Researcher: The target is DNA-directed RNA polymerase subunit beta from Nocardia, possibly a single domain: MEYVPFGDTPYTRCLYYRQVCNLPASIDPPELGRIVIRADNVWALMMPSALGLAVKKDLQRCRTHEAGDGAGPIISHVRSGRWSFLIQPDLPDDTALFAEMFRLDVSVVRTGATIALPSPTDRGELFRRWIQPPRSDFRPSGSIVIESIRACAGHSGWLRTPTGPAR

The starting binder is a nanobody, numbered sequentially along its chain: EVQLVESGGGLVQPGGSLRLSCAASGFTISRFPMSWVRQAPGKGLEWIGRIFARGNKKYNPSLKSLVTISRDNSKNTLYLQMNSLRAEDTATYYCATLVFNFESFTVMIYWGQGTTVTVSS

Co-folded model of the target and the binder:
Amino acid sequence: MEYVPFGDTPYTRCLYYRQVCNLPASIDPPELGRIVIRADNVWALMMPSALGLAVKKDLQRCRTHEAGDGAGPIISHVRSGRWSFLIQPDLPDDTALFAEMFRLDVSVVRTGATIALPSPTDRGELFRRWIQPPRSDFRPSGSIVIESIRACAGHSGWLRTPTGPAR
Amino acid sequence: EVQLVESGGGLVQPGGSLRLSCAASGFTISRFPMSWVRQAPGKGLEWIGRIFARGNKKYNPSLKSLVTISRDNSKNTLYLQMNSLRAEDTATYYCATLVFNFESFTVMIYWGQGTTVTVSS
Repeated sequence: MEYVPFGDTPYTRCLYYRQVCNLPASIDPPELGRIVIRADNVWALMMPSALGLAVKKDLQRCRTHEAGDGAGPIISHVRSGRWSFLIQPDLPDDTALFAEMFRLDVSVVRTGATIALPSPTDRGELFRRWIQPPRSDFRPSGSIVIESIRACAGHSGWLRTPTGPAR
Repeated sequence: EVQLVESGGGLVQPGGSLRLSCAASGFTISRFPMSWVRQAPGKGLEWIGRIFARGNKKYNPSLKSLVTISRDNSKNTLYLQMNSLRAEDTATYYCATLVFNFESFTVMIYWGQGTTVTVSS
């Protein structure tokens, strides 16, 4: 047994993402300590934070609290007010699905795109942070997250769509 | 209280196969990444591969065709299957895990005592 204190640096954080979370993280550019993955064996669903909070709560209720992280890793992009749910790359190539997500202001991040992960060099409240940090290689099925989005947005649509402008 | 115990090493002829075991106690191996590492006499550590908590695997590319990592969660045991063994595979083989505490930014490295594999004619 060996106990090694590591500082939280871009290098050690990237090592954690790679060796514990199975995320293909790299530091790019090195001088900024920015940590990125290229979407391939991990995709994302990016949505407004209000919807994200509802979806997070829904996924946690549908998976037991004993599971610990039923919603999987969630990144807050503070400047844009959006949350990214990291998911398995298992969504079908379905135009109707993508159109549906577009109408709900949900972006589907698939193979070829870059996803920025929180880094210790991210400073201030304008940078990304974990809403739910990854603690293993677990990511929910994209289909399960889509079903949660539909449930939350449908309910929210009925409650959030007033019939007139308020001033 | 965390303990990793490797076994299954010994003398094997070139071209032979061998399966190593790593019995874990004090933690559940399916909750953490588990790795195999080896050290040939007079050489540094060489990473063989890793199995992640959910079962995904990664291997050292130079060894990928020769080894297979598996586990039996009911026995809390990690395995390394090695095939087509050569003299250069003579080494002490270790299993290891990294336990990261995200709040304190600390890493604990647990190592076994190792099991020795000798490949000779």

How does it sit?

Modeller: All structures and outcomes here come from comparing computed predictions, not from measurements. In the binder's CDR2, Phe52 lies against the target's Gln19, Val20 and Asn22 at a helix end, while Ala53, Arg54 and Asn56 hydrogen-bond to target loop residue Asp137. CDR3 covers target Tyr16 and pairs backbones with the target's N-terminal stretch.

Researcher: The binder's Arg54 contacts target Asp137 and Phe138. Would you expect p.Arg54Asn to help engagement?

Modeller: No, it should hinder engagement greatly, and no reliable pose emerges. Asparagine may be too short to cover that loop.

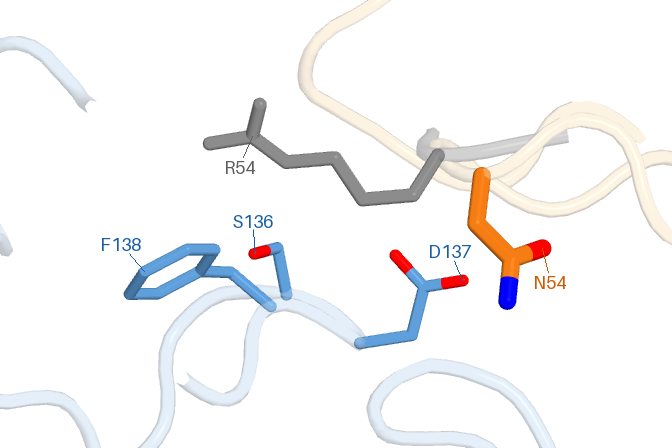
The edit p.Arg54Asn is shown with the old side chain gray, the new one orange, and target Ser136, Asp137 and Phe138 blue. Each close-up shows one of several predicted models, with close polar atoms joined by dashes; a bond that most other predictions lack is treated as absent in the text.

Researcher: Binder Phe52 covers the helix end, Glu103 has no steady partner, and Tyr110 grazes target Met1. Should p.Phe52Tyr, p.Glu103Asp and p.Tyr110Ser together bind worse than the start?

Modeller: Yes, far worse by prediction. The pose is uncertain, and no single edit can be blamed.

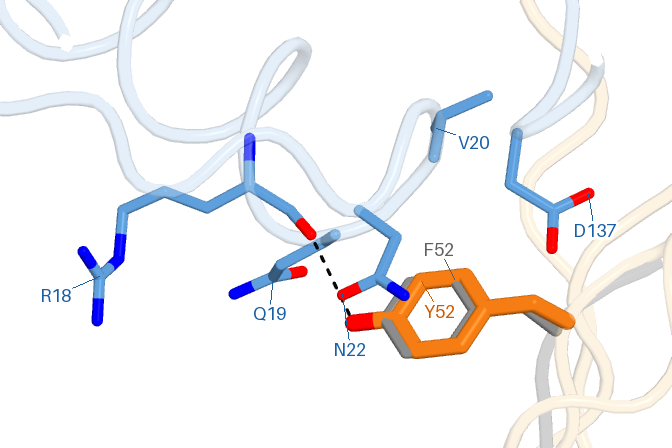
The edit p.Phe52Tyr is shown near target Gln19, Val20, Asn22 and Asp137.

Researcher: In CDR3, Val107 pairs backbones with target Val4 and touches Phe6. Will the target be bound less tightly after p.Val107Trp?

Modeller: Yes, much less tightly, the model predicts, with no dependable placement. The bulky, rigid indole may not fit.

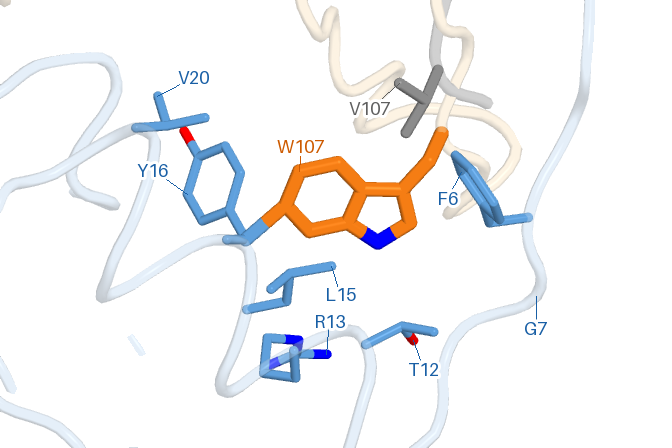
The edit p.Val107Trp is shown near target Phe6, Leu15, Tyr16 and Val20.

Researcher: Its neighbour Thr106 brushes target Tyr3, Val4 and Phe6. Does p.Thr106Val with p.Val107Met gain or lose affinity?

Modeller: It gains predicted affinity and becomes the current lead. Val106 makes only glancing contact, while Met107 keeps valine's contacts and adds target Tyr16. A flexible hydrophobic chain plausibly reaches where tryptophan cannot fit, though either edit could contribute.

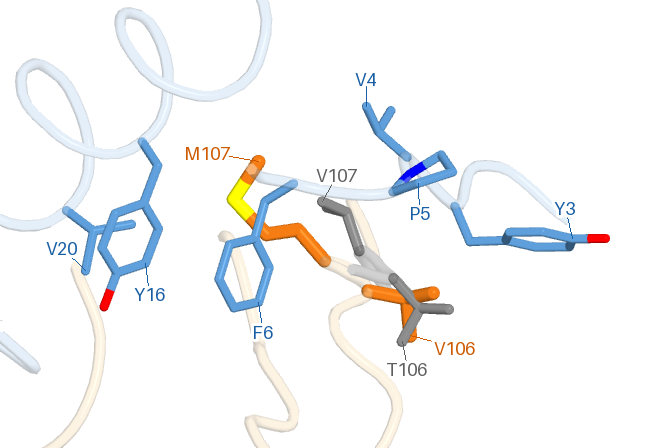
The edits p.Val107Met and p.Thr106Val are shown near target Val4, Phe6 and Tyr16.

Researcher: CDR3's Phe102 now rests against target Phe6, Tyr16 and Arg135. Is p.Phe102His worse at binding than the current lead?

Modeller: Yes, it is predicted to be far worse. Histidine holds no steady contact, perhaps because its polar ring suits this largely aromatic patch poorly.

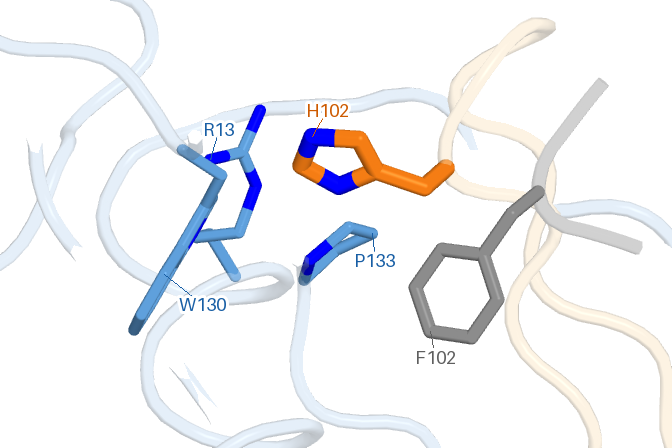
The edit p.Phe102His is shown near target Arg13, Trp130 and Pro133, with the old binder laid onto the new pose.

Researcher: CDR1's Pro33 sits on target Gln19 and Val20, and CDR2's Lys58 grazes target Asn22. With p.Pro33His and p.Lys58Glu, would binding strengthen?

Modeller: No, it is expected to weaken sharply, with no trustworthy pose. Crowding at the helix or the charge reversal could be responsible.

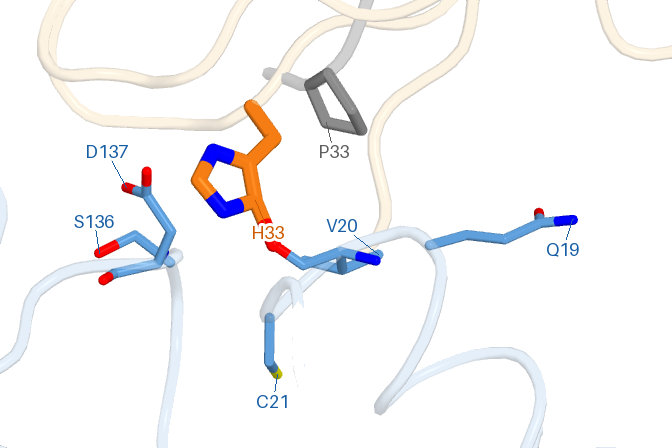
The edit p.Pro33His is shown near target Gln19, Val20 and Asp137.

Researcher: Binder Phe52 spans target Gln19, Val20, Asn22 and Asp137. Would you expect p.Phe52Leu to help?

Modeller: No, it should hinder engagement severely. Leucine retains only Asn22 and Asp137. The binder's Arg50 and Leu98 also leave target Gln19, and its Asn56 loses the Asp137 bond, although its Phe102 gains target Pro134. The broad ring probably braces this whole patch.

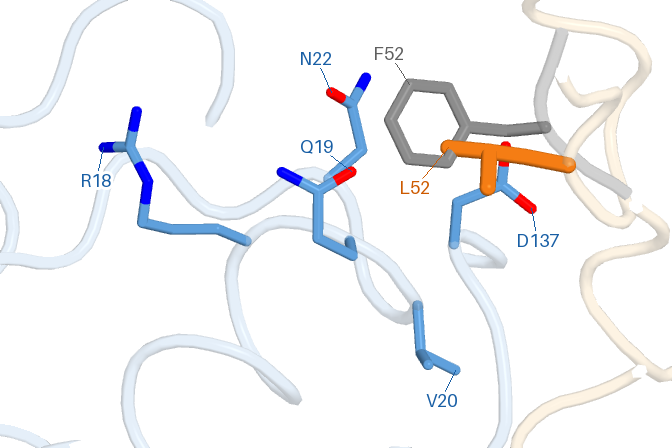
The edit p.Phe52Leu is shown near target Gln19, Val20, Asn22 and Asp137.

Researcher: Returning to binder Phe102, against target Phe6, Tyr16 and Arg135, should p.Phe102Thr bind worse than the current lead?

Modeller: Yes, modelled binding is worse. Threonine only skims Tyr16, and binder Ala53 loses its bond to target Asp137. A small polar group seems a poor substitute for nonpolar packing.

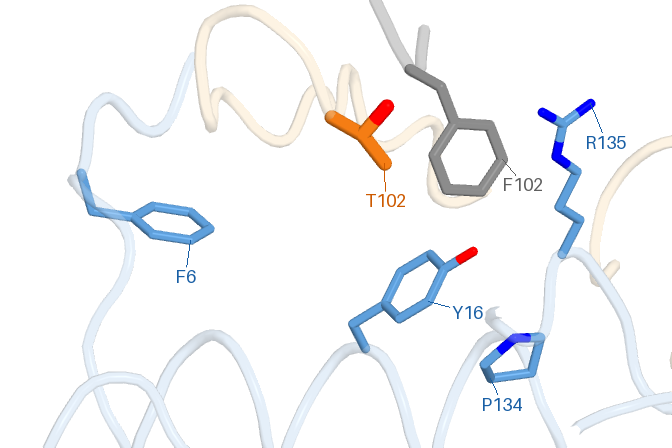
The edit p.Phe102Thr is shown near target Phe6, Tyr16 and Arg135.

Researcher: Binder Asn56 hydrogen-bonds to target Asp137, and CDR3's Ile109 pairs backbones with target Glu2. Will binding loosen after p.Asn56His and p.Ile109Leu?

Modeller: No, it is predicted to be about as tight, so neither is kept. His56 loses the bond, while Leu109 pairs with target Val4 and binder Trp111 takes over Glu2. The rearranged pairing may offset the loss.

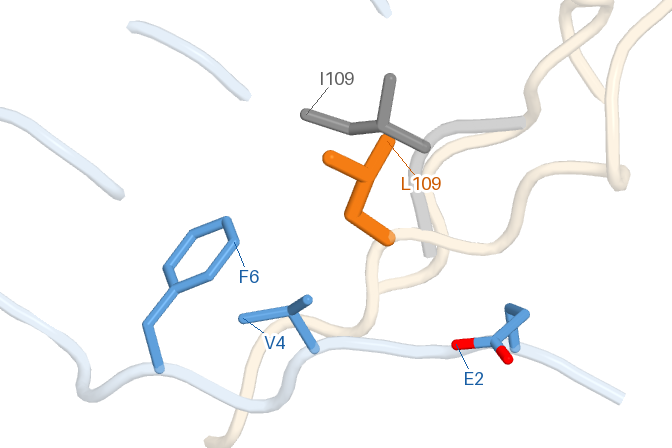
The edit p.Ile109Leu is shown near target Glu2, Val4 and Phe6.

Researcher: Binder Arg54 still lies against target Asp137 and Phe138. Does p.Arg54Asn gain or lose affinity in the current lead?

Modeller: It loses a great deal of predicted affinity. The backbone hydrogen bond to Asp137 survives but the packing goes, suggesting that arginine's long side chain matters.

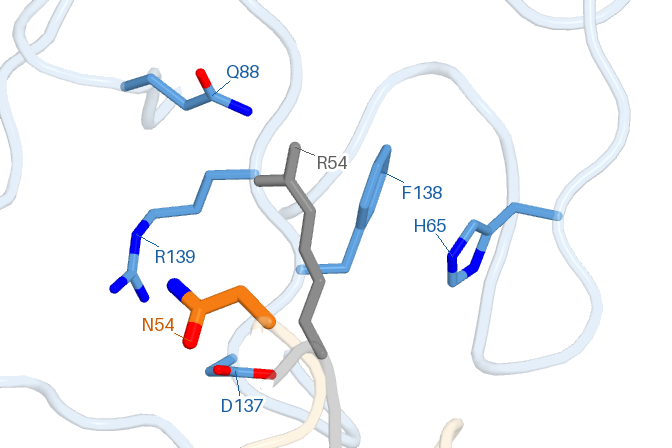
The edit p.Arg54Asn is shown near target Asp137, Phe138 and Arg139.

Researcher: In the binder, Asn56 bonds to target Asp137, Lys57 has no steady partner, and Val106 brushes target Val4 through Phe6. Is the variant with p.Asn56Ser, p.Lys57Leu and p.Val106Ser worse?

Modeller: No, it is predicted to bind better and becomes the current lead. Ser56 nestles against Asp137 and adds a backbone hydrogen bond, Leu57 stays free, and Ser106 meets target Tyr3. Binder Arg54 gains a salt bridge to target Asp69. Compact serine may let CDR2 settle closer, but no edit is isolated.

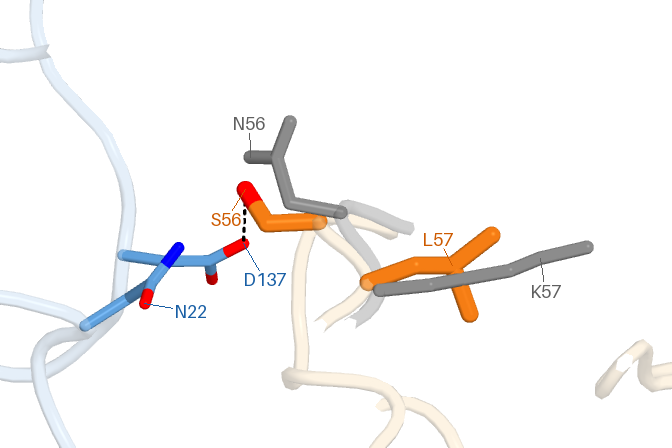
The edits p.Asn56Ser and p.Lys57Leu are shown with target Asn22 and Asp137.

Researcher: Binder Phe102 now touches target Tyr16 and Pro133. With p.Phe102Pro, would binding get stronger?

Modeller: Yes, computed binding strengthens, and the edit is kept. The binder's Pro102 and Phe100 both meet target Arg135, its Lys58 bonds to target Asn22, and its Leu98 regains target Gln19, although contacts with target Asp8 and Tyr3 go. Unlike histidine or threonine, proline offers a nonpolar ring, and it may also shape the loop favorably.

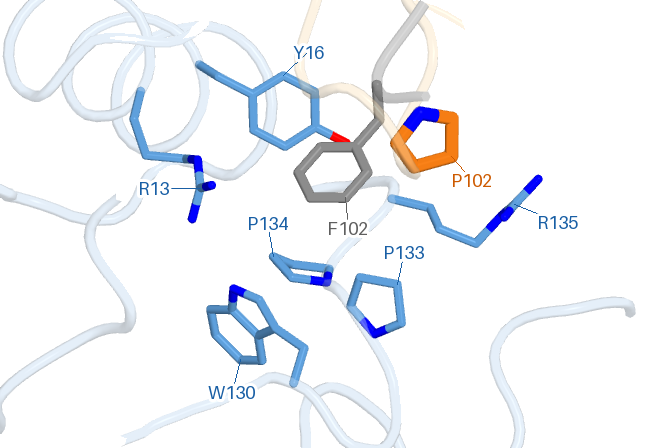
The edit p.Phe102Pro is shown near target Tyr16, Pro133 and Arg135.

Researcher: Binder Ala53 and Arg54 make backbone bonds to target Asp137, and the arginine now forms salt bridges with target Glu66 and Asp69. Would p.Ala53Val with p.Arg54Pro help?

Modeller: No, the pair should greatly hinder engagement. The pose shifts, and neither residue keeps steady contact. Proline lacks both the charge and a backbone hydrogen donor, a plausible cause, though valine's bulk may contribute.

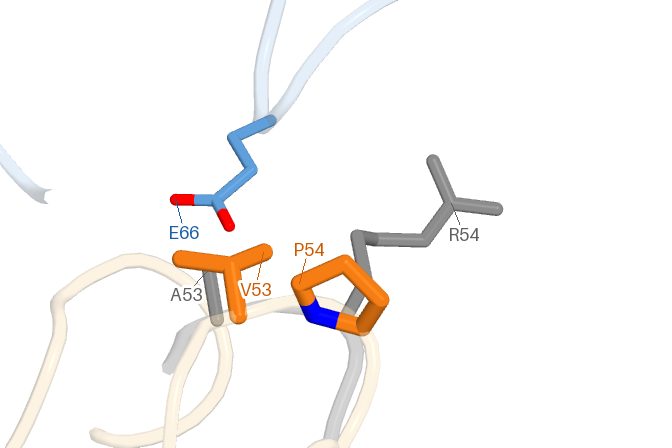
The edits p.Arg54Pro and p.Ala53Val are shown with target Glu66, the old binder laid onto the new pose.

Researcher: The binder's Ser56 and Lys58 bond to target Asp137 and Asn22 respectively, while its Ile109 skims the target's N-terminus. Should p.Ser56Leu, p.Lys58Ser and p.Ile109Lys together bind worse?

Modeller: Yes, far worse in the prediction. Leu56 touches Asn22 instead of Asp137, Ser58 loses contact, and Lys109 stays peripheral. The missing hydrogen bonds are a likely reason, though the edits cannot be separated.

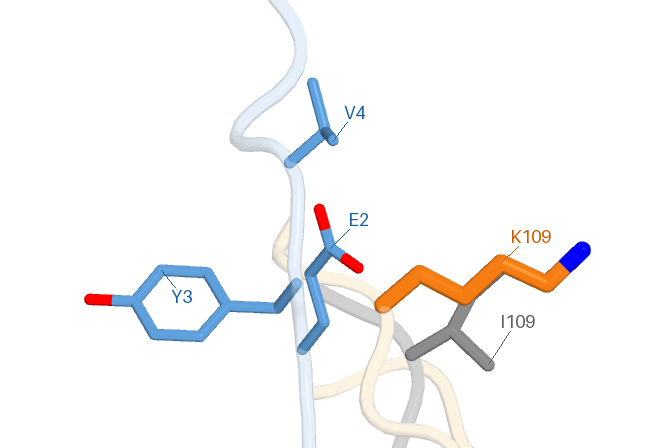
The edit p.Ile109Lys is shown near target Glu2, Tyr3 and Val4.

Researcher: Binder Met107 now lies on target Leu15, Tyr16 and Val20, with binder Ile109 still at the fringe. Will binding loosen after p.Met107Ile and p.Ile109Thr?

Modeller: No, predicted binding is about equal, and the current lead stays. Ile107 contacts target Val4 and Tyr16, Thr109 remains marginal, and binder Phe105 adds target Tyr17. Another medium-sized hydrophobic residue seems acceptable at 107.

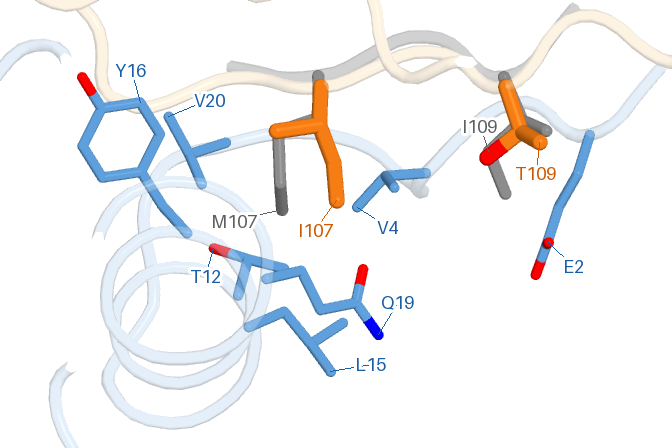
The edits p.Met107Ile and p.Ile109Thr are shown near target Glu2, Val4, Tyr16 and Val20.

Researcher: Binder Ser106 now lacks a steady partner. Does p.Ser106Thr gain or lose affinity?

Modeller: Neither; predicted affinity is roughly conserved, and serine stays. Threonine merely grazes target Gly7, so its extra methyl probably adds little.

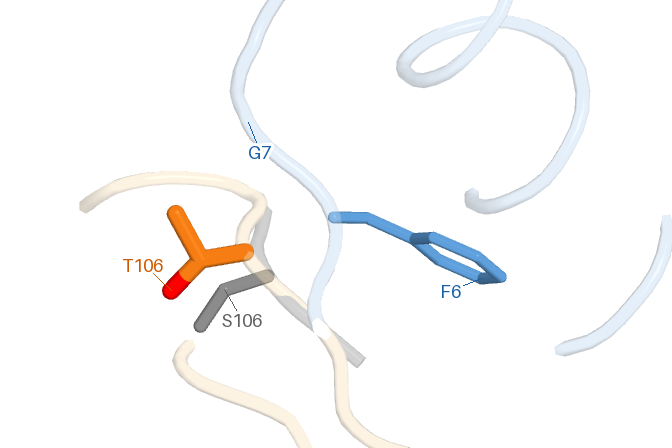
The edit p.Ser106Thr is shown near target Phe6 and Gly7.

Researcher: The binder's Pro102 rests on target Arg135, and its Phe105 on target Arg13, Tyr16 and Trp130. Is p.Pro102Val with p.Phe105Asp worse than the current lead?

Modeller: Yes, it is predicted to be far worse, with no reliable pose. A loosened loop or a charge replacing aromatic packing could each explain it.

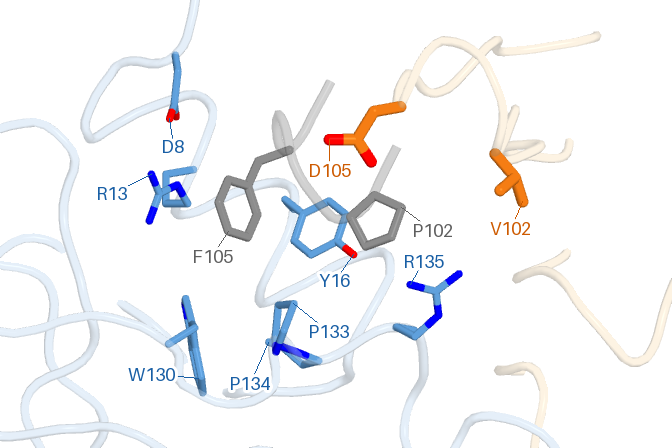
The edits p.Phe105Asp and p.Pro102Val are shown near target Arg13, Tyr16, Trp130 and Arg135, with the variant laid onto the earlier design's pose.

Researcher: Which design ranks best overall?

Modeller: The one carrying p.Asn56Ser, p.Lys57Leu, p.Phe102Pro, p.Thr106Ser and p.Val107Met relative to the start. It has a confidently modelled interface and is predicted to bind far better: EVQLVESGGGLVQPGGSLRLSCAASGFTISRFPMSWVRQAPGKGLEWIGRIFARGSLKYNPSLKSLVTISRDNSKNTLYLQMNSLRAEDTATYYCATLVFNPESFSMMIYWGQGTTVTVSS

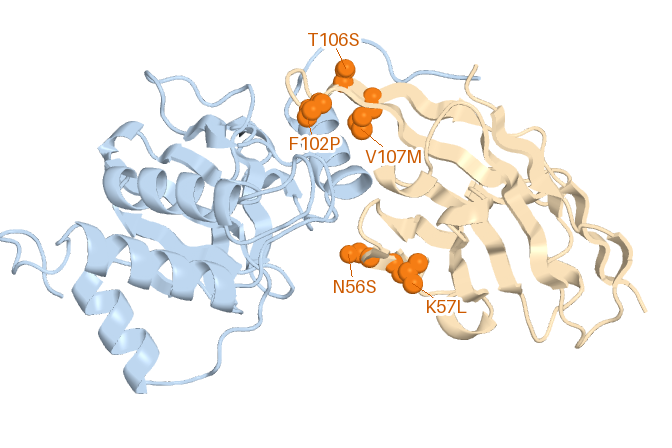
The whole final complex is shown with the target pale blue, the binder pale orange, and side chains that differ from the start as orange spheres.

Researcher: What does this target want from a binder?

Modeller: In CDR2, the predictions favor phenylalanine at 52 across the target's helix end, a long, positive arginine at 54 reaching target Glu66, Asp69 and Phe138, and hydrogen bonds around target Asp137, with a small polar residue at 56. In CDR3, they favor proline at 102 beside target Arg135 and a medium-sized hydrophobic chain at 107 against target Tyr16. The binder's Phe100 and Phe105 also cover that tyrosine, though neither is tested alone, while its positions 106 and 109 look more tolerant. The predictions argue against shortening Arg54, leucine at 52, polar residues at 102 and tryptophan at 107.